# Mutating a minibinder against a GFA family protein

A loop tyrosine, flanked by threonine and proline and lying near a patch of valines and leucines, marks this site on a GFA family protein from Burkholderiales. All structures and binding outcomes here are computed predictions, not assay results.

Target sequence: MTSNGTCHCGAIAYAFDGDPVQVLNCHCTMCRTMNGGAFSTYVVIPSQTLRFIRGEADLGAYTVTERTSKHFCPHCATPLFNANPTTYPGLRMLYLGTLRDAAQLRPAINIYCDSKLAWTDNIADMRNVAEGPRRGQAASPASGAS

Starting minibinder, 83 residues: NKSKKEKEKEFKQFLKEMLPIIAEAIKNGASAEDYKRAKEFFKERGEKLKPGLDEDLIEQYDFYILVLENKIKQLKAAEKRKQ

A model of the two together, with the target as the first chain:
């Protein structure tokens, strides 16, 4: 099976073959800060299964720490994957939100829960509105299709 | 008899061998029992080598074991849904 991903503007597109090694949520403070979210969801794959359909030469890179580099689209700022050759050699951590079939790529594990924002345990219990923030538009029951 | 440096070299080679085996198992659609056997195979040596090594190596090893555990869990859950 082939999975496809792209940045927001479409300048960079990629694919990977086969199932992921792992899908996970990282709650560490680095991931929260560098991506501006409550946690980051990564699809971990062997490096050799990743191929670029377009835009590889344009890919930006930012050294986050001595171990971790963030790779992103310089045109729209979309992060595409991280690399950590010291701790995770031969792997790429793809940002779930860039994948067309994200709904089918369910996280199996939460890591760095010592820095997890506690309210993330209760996201489903918040008020759910189907579209923009409007009263009386309850979320439709999930169909499960993507 | 072996120095810490020699143990780390052996463990690095061991880790280098684990990823291709896991990747091939994923590519070939291995069963839950196949993943369980792989996990047990790797743990027989990996747990003995783990004490006293660099934390990056320990984290990498533990990540691979967690991968195998999660594959087993996912496959057993899928089998249960089909029953």
């Amino acid at each position: 099976m082939t999975s496809n991903g792209t940045c927001h503007c479409g300048a960079i597109a990629y694919a990977f073959d086969g199932d992921p090694v792992q899908v996970l949520n990282c709650h560490c403070t680095m991931c929260r800060t560098m991506n501006g979210g409550a946690f980051s969801t990564y699809v971990v794959i062997p490096s050799q299964t990743l191929r670029f359909i377009r835009g590889e030469a344009d890919l930006g890179a930012y050294t986050v720490t001595e171990r971790t580099s963030k790779h992103f689209c310089p045109h729209c700022a979309t992060p595409l994957f991280n690399a950590n050759p010291t701790t995770y050699p031969g792997l790429r951590m793809l940002y779930l939100g860039t994948l067309r079939d994200a709904a089918q790529l369910r996280p199996a594990i939460n890591i760095y829960c010592d820095s997890k924002l506690a309210w993330t345990d209760n996201i489903a219990d918040m008020r759910n509105v189907a579209e923009g923030p409007r009263r009386g538009q309850a979320a439709s029951p999930a169909s499960g299709a993507s | 008899n072996k120095s810490k440096k020699e143990k780390e070299k052996e463990f690095k080679q061991f880790l280098k061998e684990m990823l291709p085996i896991i990747a091939e198992a994923i590519k070939n659609g291995a069963s839950a029992e196949d993943y369980k056997r792989a996990k047990e195979f790797f743990k027989e040596r990996g747990e003995k080598l783990k004490p006293g090594l660099d934390e990056d190596l320990i984290e990498q090893y533990d990540f691979y074991i967690l991968v195998l555990e999660n594959k087993i869990k996912q496959l057993k859950a899928a089998e249960k849904r089909k029953q």

The binder's third helix runs from the target's Arg67, past that tyrosine, Tyr88, to Gln22 and Ala108, with its first helix alongside. Each round mutates the parent, meaning the best design so far.

## Round 1: E59V and F63D

How would E59V and F63D change the interaction with the target?

Result: They are predicted to weaken it greatly, so the parent stays. In the parent's third helix, Glu59 hydrogen-bonds to the target's Tyr88, while Phe63 nestles among the target's Val21, Gln22, Val44, Tyr88 and Leu91. The variant cannot be placed reliably. Valine cannot make that hydrogen bond, and aspartate brings charge to a largely nonpolar patch, so either could be responsible.

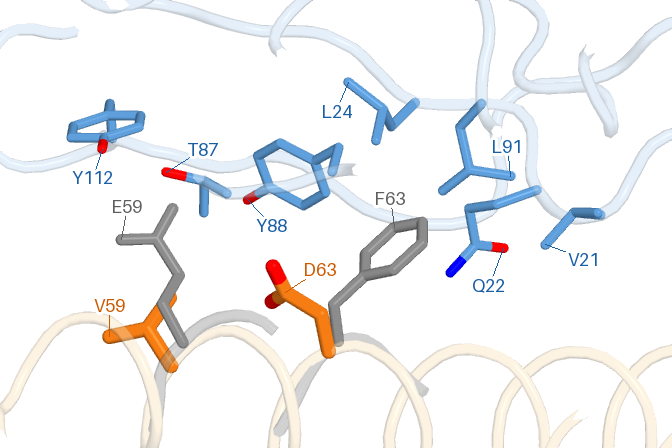
F63D and E59V laid onto the parent's pose, with old side chains gray, new ones orange, and target residues including Val21, Tyr88 and Leu91 blue. In every panel, a dashed line is a polar contact in that particular model; only those that persist from model to model count as bonds in the text.

## Round 2: K16A and Q60N

What is the expected binding outcome of K16A and Q60N?

Result: Probably improved binding, and both are carried forward. Binder Gln60 rests against the target's Pro89, whereas the shorter asparagine meets Thr87 and hydrogen-bonds to its backbone. Position 16, in the first helix, has no lasting target contact either way. The new bond is a plausible cause, though neither mutation is tested alone.

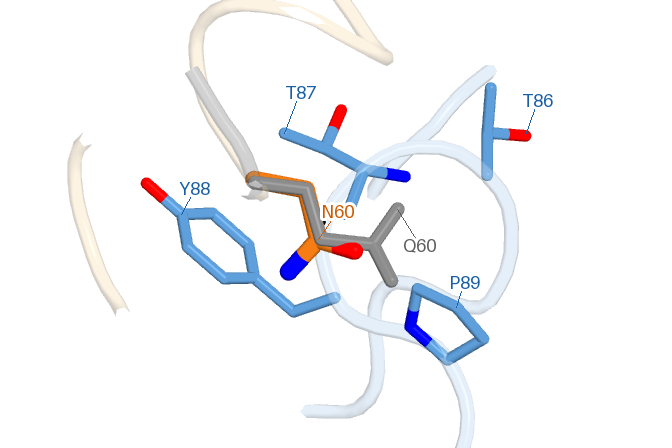
Q60N beside the target's Thr86, Thr87, Tyr88 and Pro89.

## Round 3: F63V

Put plainly, does F63V help or harm binding?

Result: It harms predicted binding severely and is dropped. With the binder's ring gone from among the target's Val21, Val44, Tyr88 and Leu91, no dependable bound arrangement emerges. Valine is also hydrophobic, so this single mutation suggests that the patch needs phenylalanine's reach and broad, flat surface as well.

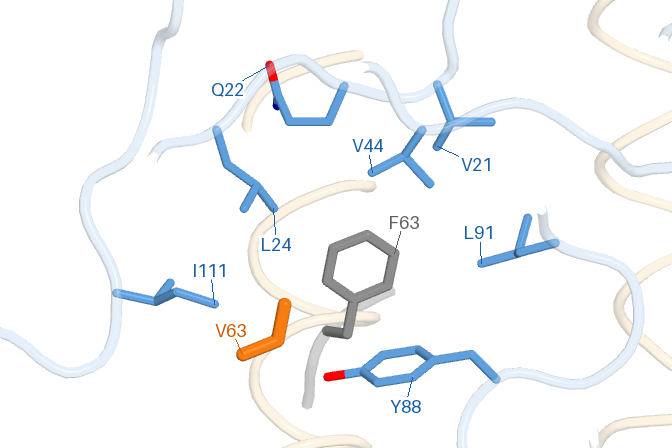
F63V with the target's Val21, Leu24, Val44, Tyr88 and Leu91.

## Round 4: I26V, D56E, N60G and Y64F

Do I26V, D56E, N60G and Y64F weaken the interaction?

Result: Yes, the modelled interaction is far weaker, and the parent stands. Binder Val26 only grazes the target, where isoleucine leans on Asp19 and Val21. Glu56 keeps the salt bridge to the target's Arg67, but positions 56 and 60 both lose their hydrogen bonds to its Thr87. Phe64 gives up tyrosine's faint contacts. These losses may add up, despite some new packing elsewhere.

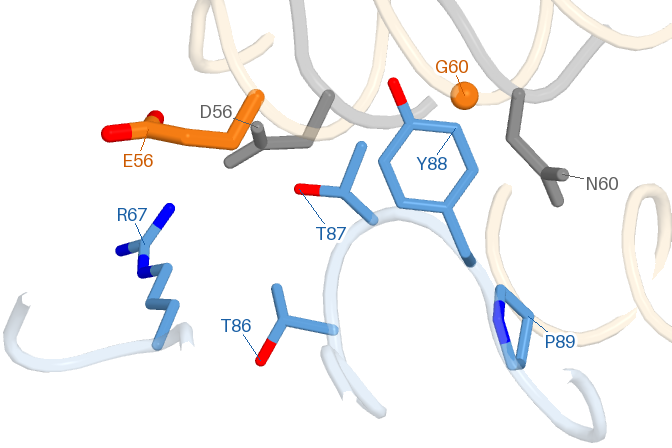
D56E and N60G with the target's Arg67, Thr86, Thr87 and Tyr88.

## Round 5: N70T

Would ordering N70T give me a better binder than I have now?

Result: Yes, a better binder is predicted, and it becomes the parent. Like asparagine, threonine at this third-helix position hydrogen-bonds to the target's Gln22, but it also fits closely against that residue. Its hydroxyl and methyl groups probably let it combine a polar bond with snug packing.

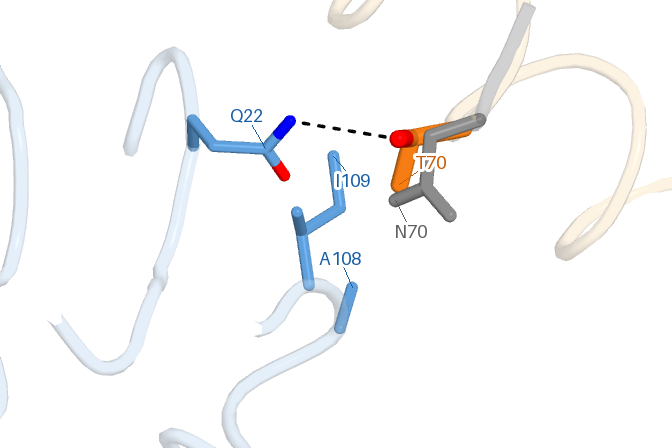
N70T near the target's Gln22, Ala108 and Ile109.

## Round 6: F63V, Y64F, L66F and K71R

Is the variant with F63V, Y64F, L66F and K71R worse at binding than the parent?

Result: Yes, it is computed to be far worse and is set aside. The binder shifts, taking Val63 to the target's Ile111 and Tyr112 while Phe64 takes over Tyr88 and Leu91. Phe66 remains on the target's Ile109, and Arg71 trades a hydrogen bond to the Pro20 backbone for a salt bridge with Asp19. F63V is damaging alone, and these new contacts apparently cannot compensate.

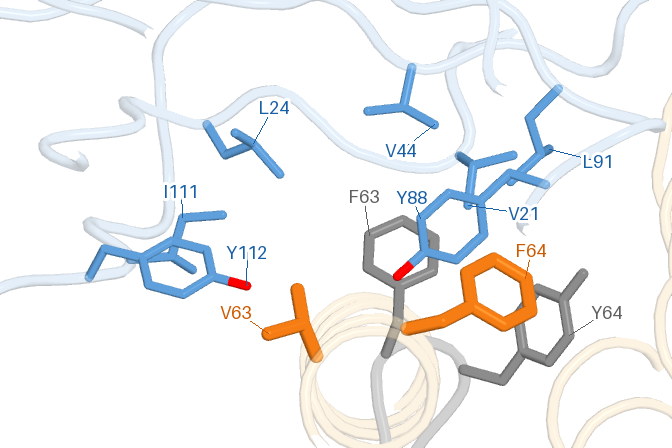
F63V and Y64F with the target's Tyr88, Leu91, Ile111 and Tyr112.

## Round 7: N60G

How would N60G change the interaction with the target?

Result: It is predicted to make little difference, so Asn60 stays. Glycine loses the hydrogen bond to the target's Thr87 backbone and only brushes the loop. Other contacts rearrange, including a new hydrogen bond from binder Glu59 to target Tyr112, which may offset the loss. The Asn60 bond therefore looks dispensable, and N60G alone does not account for round 4.

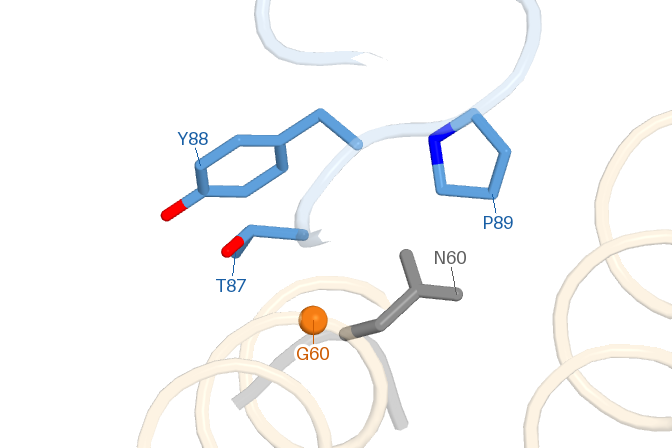
N60G beside the target's Thr87, Tyr88 and Pro89.

## Round 8: I26Y, F63K, T70W and K71W

What is the expected binding outcome of I26Y, F63K, T70W and K71W?

Result: Probably greatly diminished binding, and none is kept. The binder adopts a different pose, with Lys63 leaving the hydrophobic patch to hydrogen-bond to the target's Thr86 backbone. Tyr26 reaches the target's Arg106 backbone, Trp70 its Ile111, and Trp71 its Val21 and Gln22. A central charge and three bulky aromatics may be incompatible with the parent's fit.

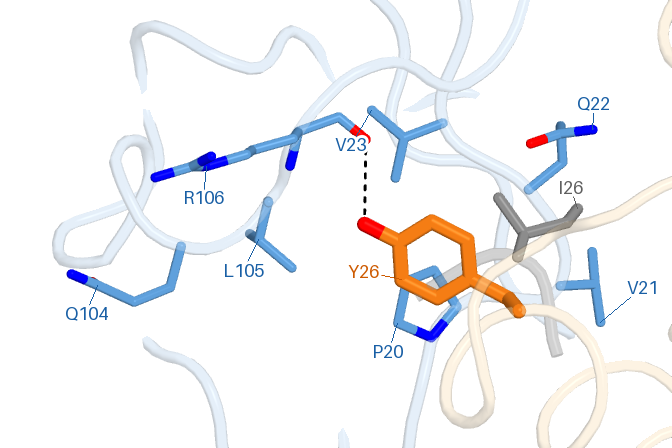
I26Y, with the parent laid onto the new pose, near the target's Pro20, Gln22, Val23 and Arg106.

## Round 9: A23V, I58Q, Q74E and K80A

Put plainly, do A23V, I58Q, Q74E and K80A help or harm binding?

Result: They help predicted binding, and all four enter the parent. In the first helix, Val23 settles against the target's Pro46, which alanine scarcely reaches. Binder positions 58 and 80 stay off the interface, and 74 still only skims the target's Ala108. Filling the gap beside the nonpolar proline is the likeliest explanation, but A23V is not isolated.

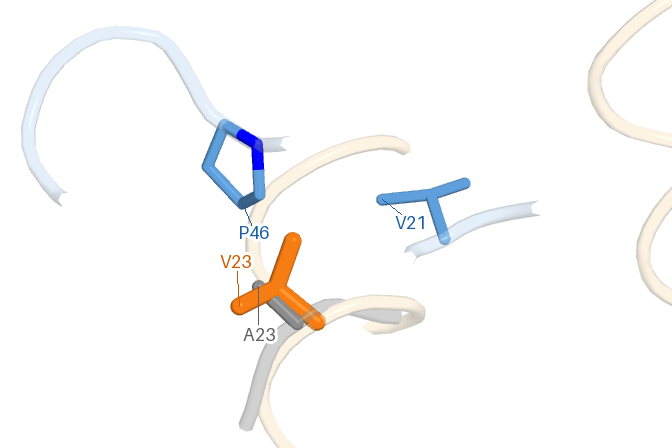
A23V with the target's Val21 and Pro46.

## Round 10: K12A and F41Y

Do K12A and F41Y weaken the interaction?

Result: No, the modelled interaction is essentially unaffected, and the parent is retained. These positions, in the binder's first and second helices, have no persistent target contact before or after, which fits the neutral outcome.

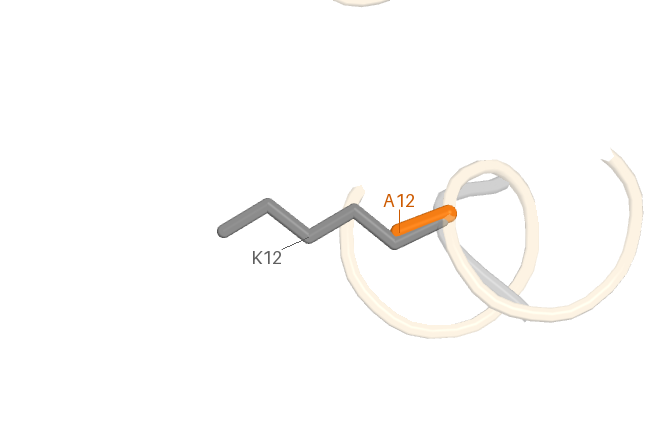
K12A, with no target residue close enough to draw.

## Round 11: V67T

Would ordering V67T give me a better binder than I have now?

Result: No, an equivalent binder is expected, so Val67 remains. Both side chains sit against the target's Val21. Threonine has nearly the same branched shape as valine, which may matter more at this third-helix position than its added polarity.

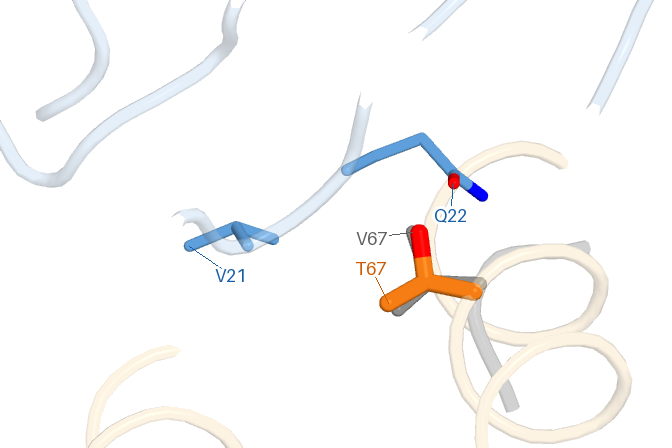
V67T next to the target's Val21 and Gln22.

## Round 12: Y35W

Is the Y35W variant worse at binding than the parent?

Result: Yes, it is predicted to be far worse, and Tyr35 is kept. Neither residue at this second-helix position steadily touches the target. Elsewhere, binder Asp56 loses its hydrogen bond to target Thr87 amid other gains and losses, but the contacts do not explain so large a drop. The bigger ring might disturb the binder's own helix packing.

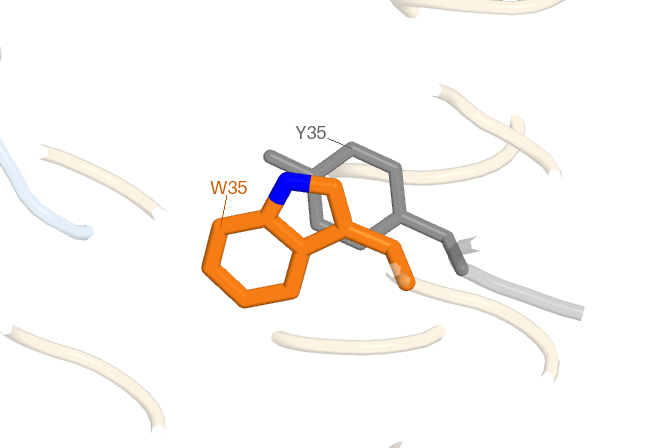
Y35W, with no target residue near enough to show.

## Round 13: Q13A and S31T

How would Q13A and S31T change the interaction with the target?

Result: They likely wouldn't change it, according to the prediction, and neither is adopted. Binder position 13 lies in the first helix and 31 in a loop, and neither engages the target steadily with its old or new side chain.

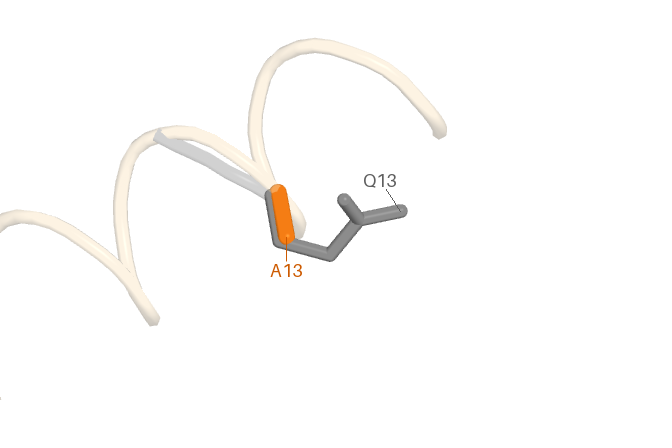
Q13A, with no target residue within drawing range.

## Round 14: N60S, F63Q, V67Y and T70V

What is the expected binding outcome of N60S, F63Q, V67Y and T70V?

Result: Probably much poorer binding, leaving the parent in place. The original residues line the third helix and touch the target's Thr87, hydrophobic patch, Val21 and Gln22, respectively. The variant yields no trustworthy pose. Polar glutamine in place of Phe63 is the leading suspect, given round 3, though the others may contribute.

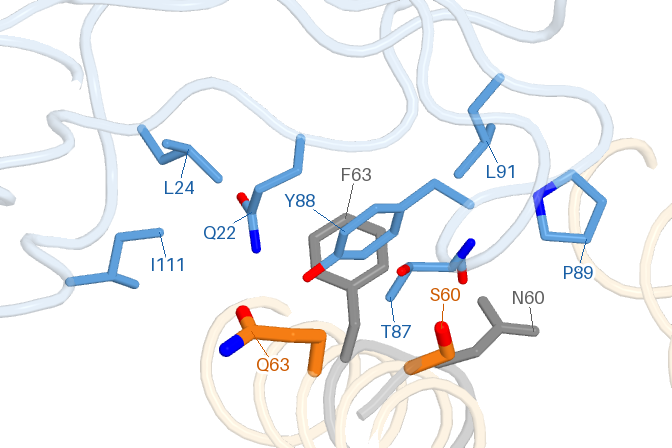
F63Q and N60S laid onto the parent's pose, with the target's Gln22, Thr87, Tyr88 and Leu91.

## Round 15: L19V, D56E, E59T and E74L

Put plainly, do L19V, D56E, E59T and E74L help or harm binding?

Result: They harm predicted binding and are discarded. Shortening binder Leu19 removes its contact with the target's Gly90 and Leu91. Glu56 still pairs with the target's Arg67 but loses the hydrogen bond to Thr87, and Thr59 loses the one to Tyr88. Leu74, like glutamate, hardly meets the target's Ala108. A looser hold on the tyrosine loop is a reasonable explanation.

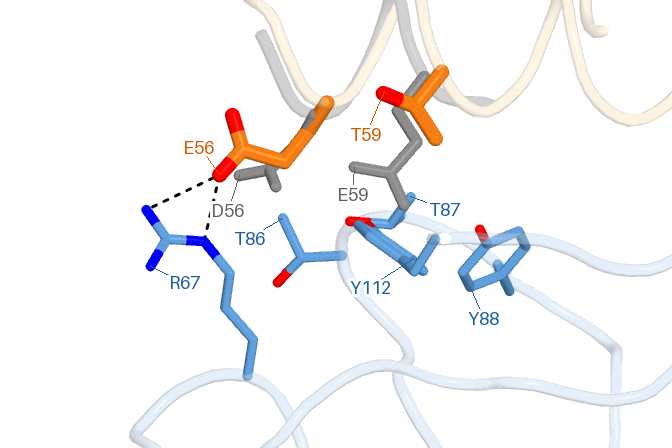
D56E and E59T with the target's Arg67, Thr86, Thr87 and Tyr88.

## Round 16: E40K

Does E40K weaken the interaction?

Result: No, the computed interaction is about the same, and the parent stays. Binder position 40, in the second helix, makes no sustained target contact with either charge, which is probably why the reversal is tolerated.

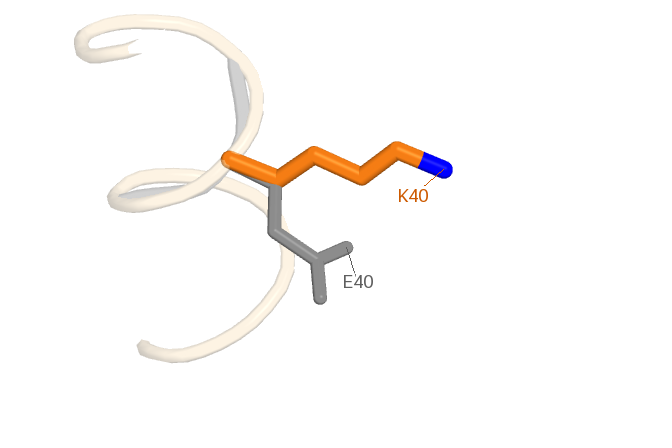
E40K, with no target residue close enough to appear.

## What does this target want from a binder?

The best design is the parent from round 9, carrying K16A, A23V, I58Q, Q60N, N70T, Q74E and K80A. It is predicted to bind far better than the starting design, with a confidently modelled interface.

Final sequence: NKSKKEKEKEFKQFLAEMLPIIVEAIKNGASAEDYKRAKEFFKERGEKLKPGLDEDLQENYDFYILVLETKIKELKAAEARKQ

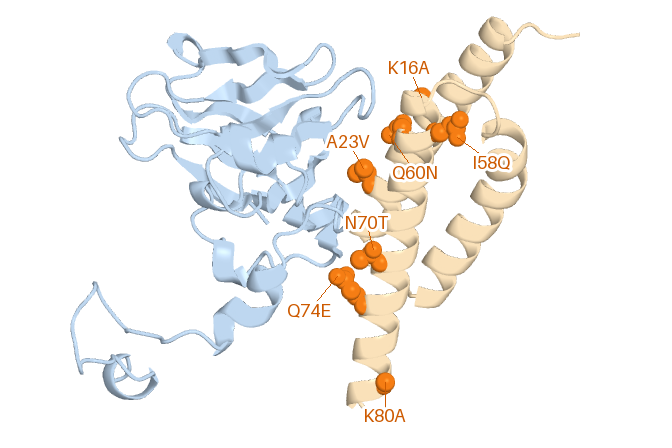
The whole final complex, with the target pale blue, the binder pale orange and side chains that differ from the start as orange spheres.

Above all, the predictions favor phenylalanine at binder position 63, set against the target's Gln22, Val44, Tyr88 and Leu91. Around it they favor aliphatic side chains long enough to reach their target partners: Leu19 for Gly90 and Leu91, Val23 for Pro46, Ile26 and Val67 for Val21, and Leu66 for Ile109. Threonine serves equally at 67, while the evidence for the others comes from combined mutations.

Along the third helix, the favored designs pair binder Asp56 with the target's Arg67 and Thr87, Glu59 with its Tyr88, and Thr70 with its Gln22. Binder Asn60 bonds to the target's Thr87 backbone, though glycine fares comparably.

The predictions argue against small, polar or charged replacements for Phe63, against loosening several contacts with the tyrosine loop at once, and against tryptophan at binder position 35, even though it lies off the interface.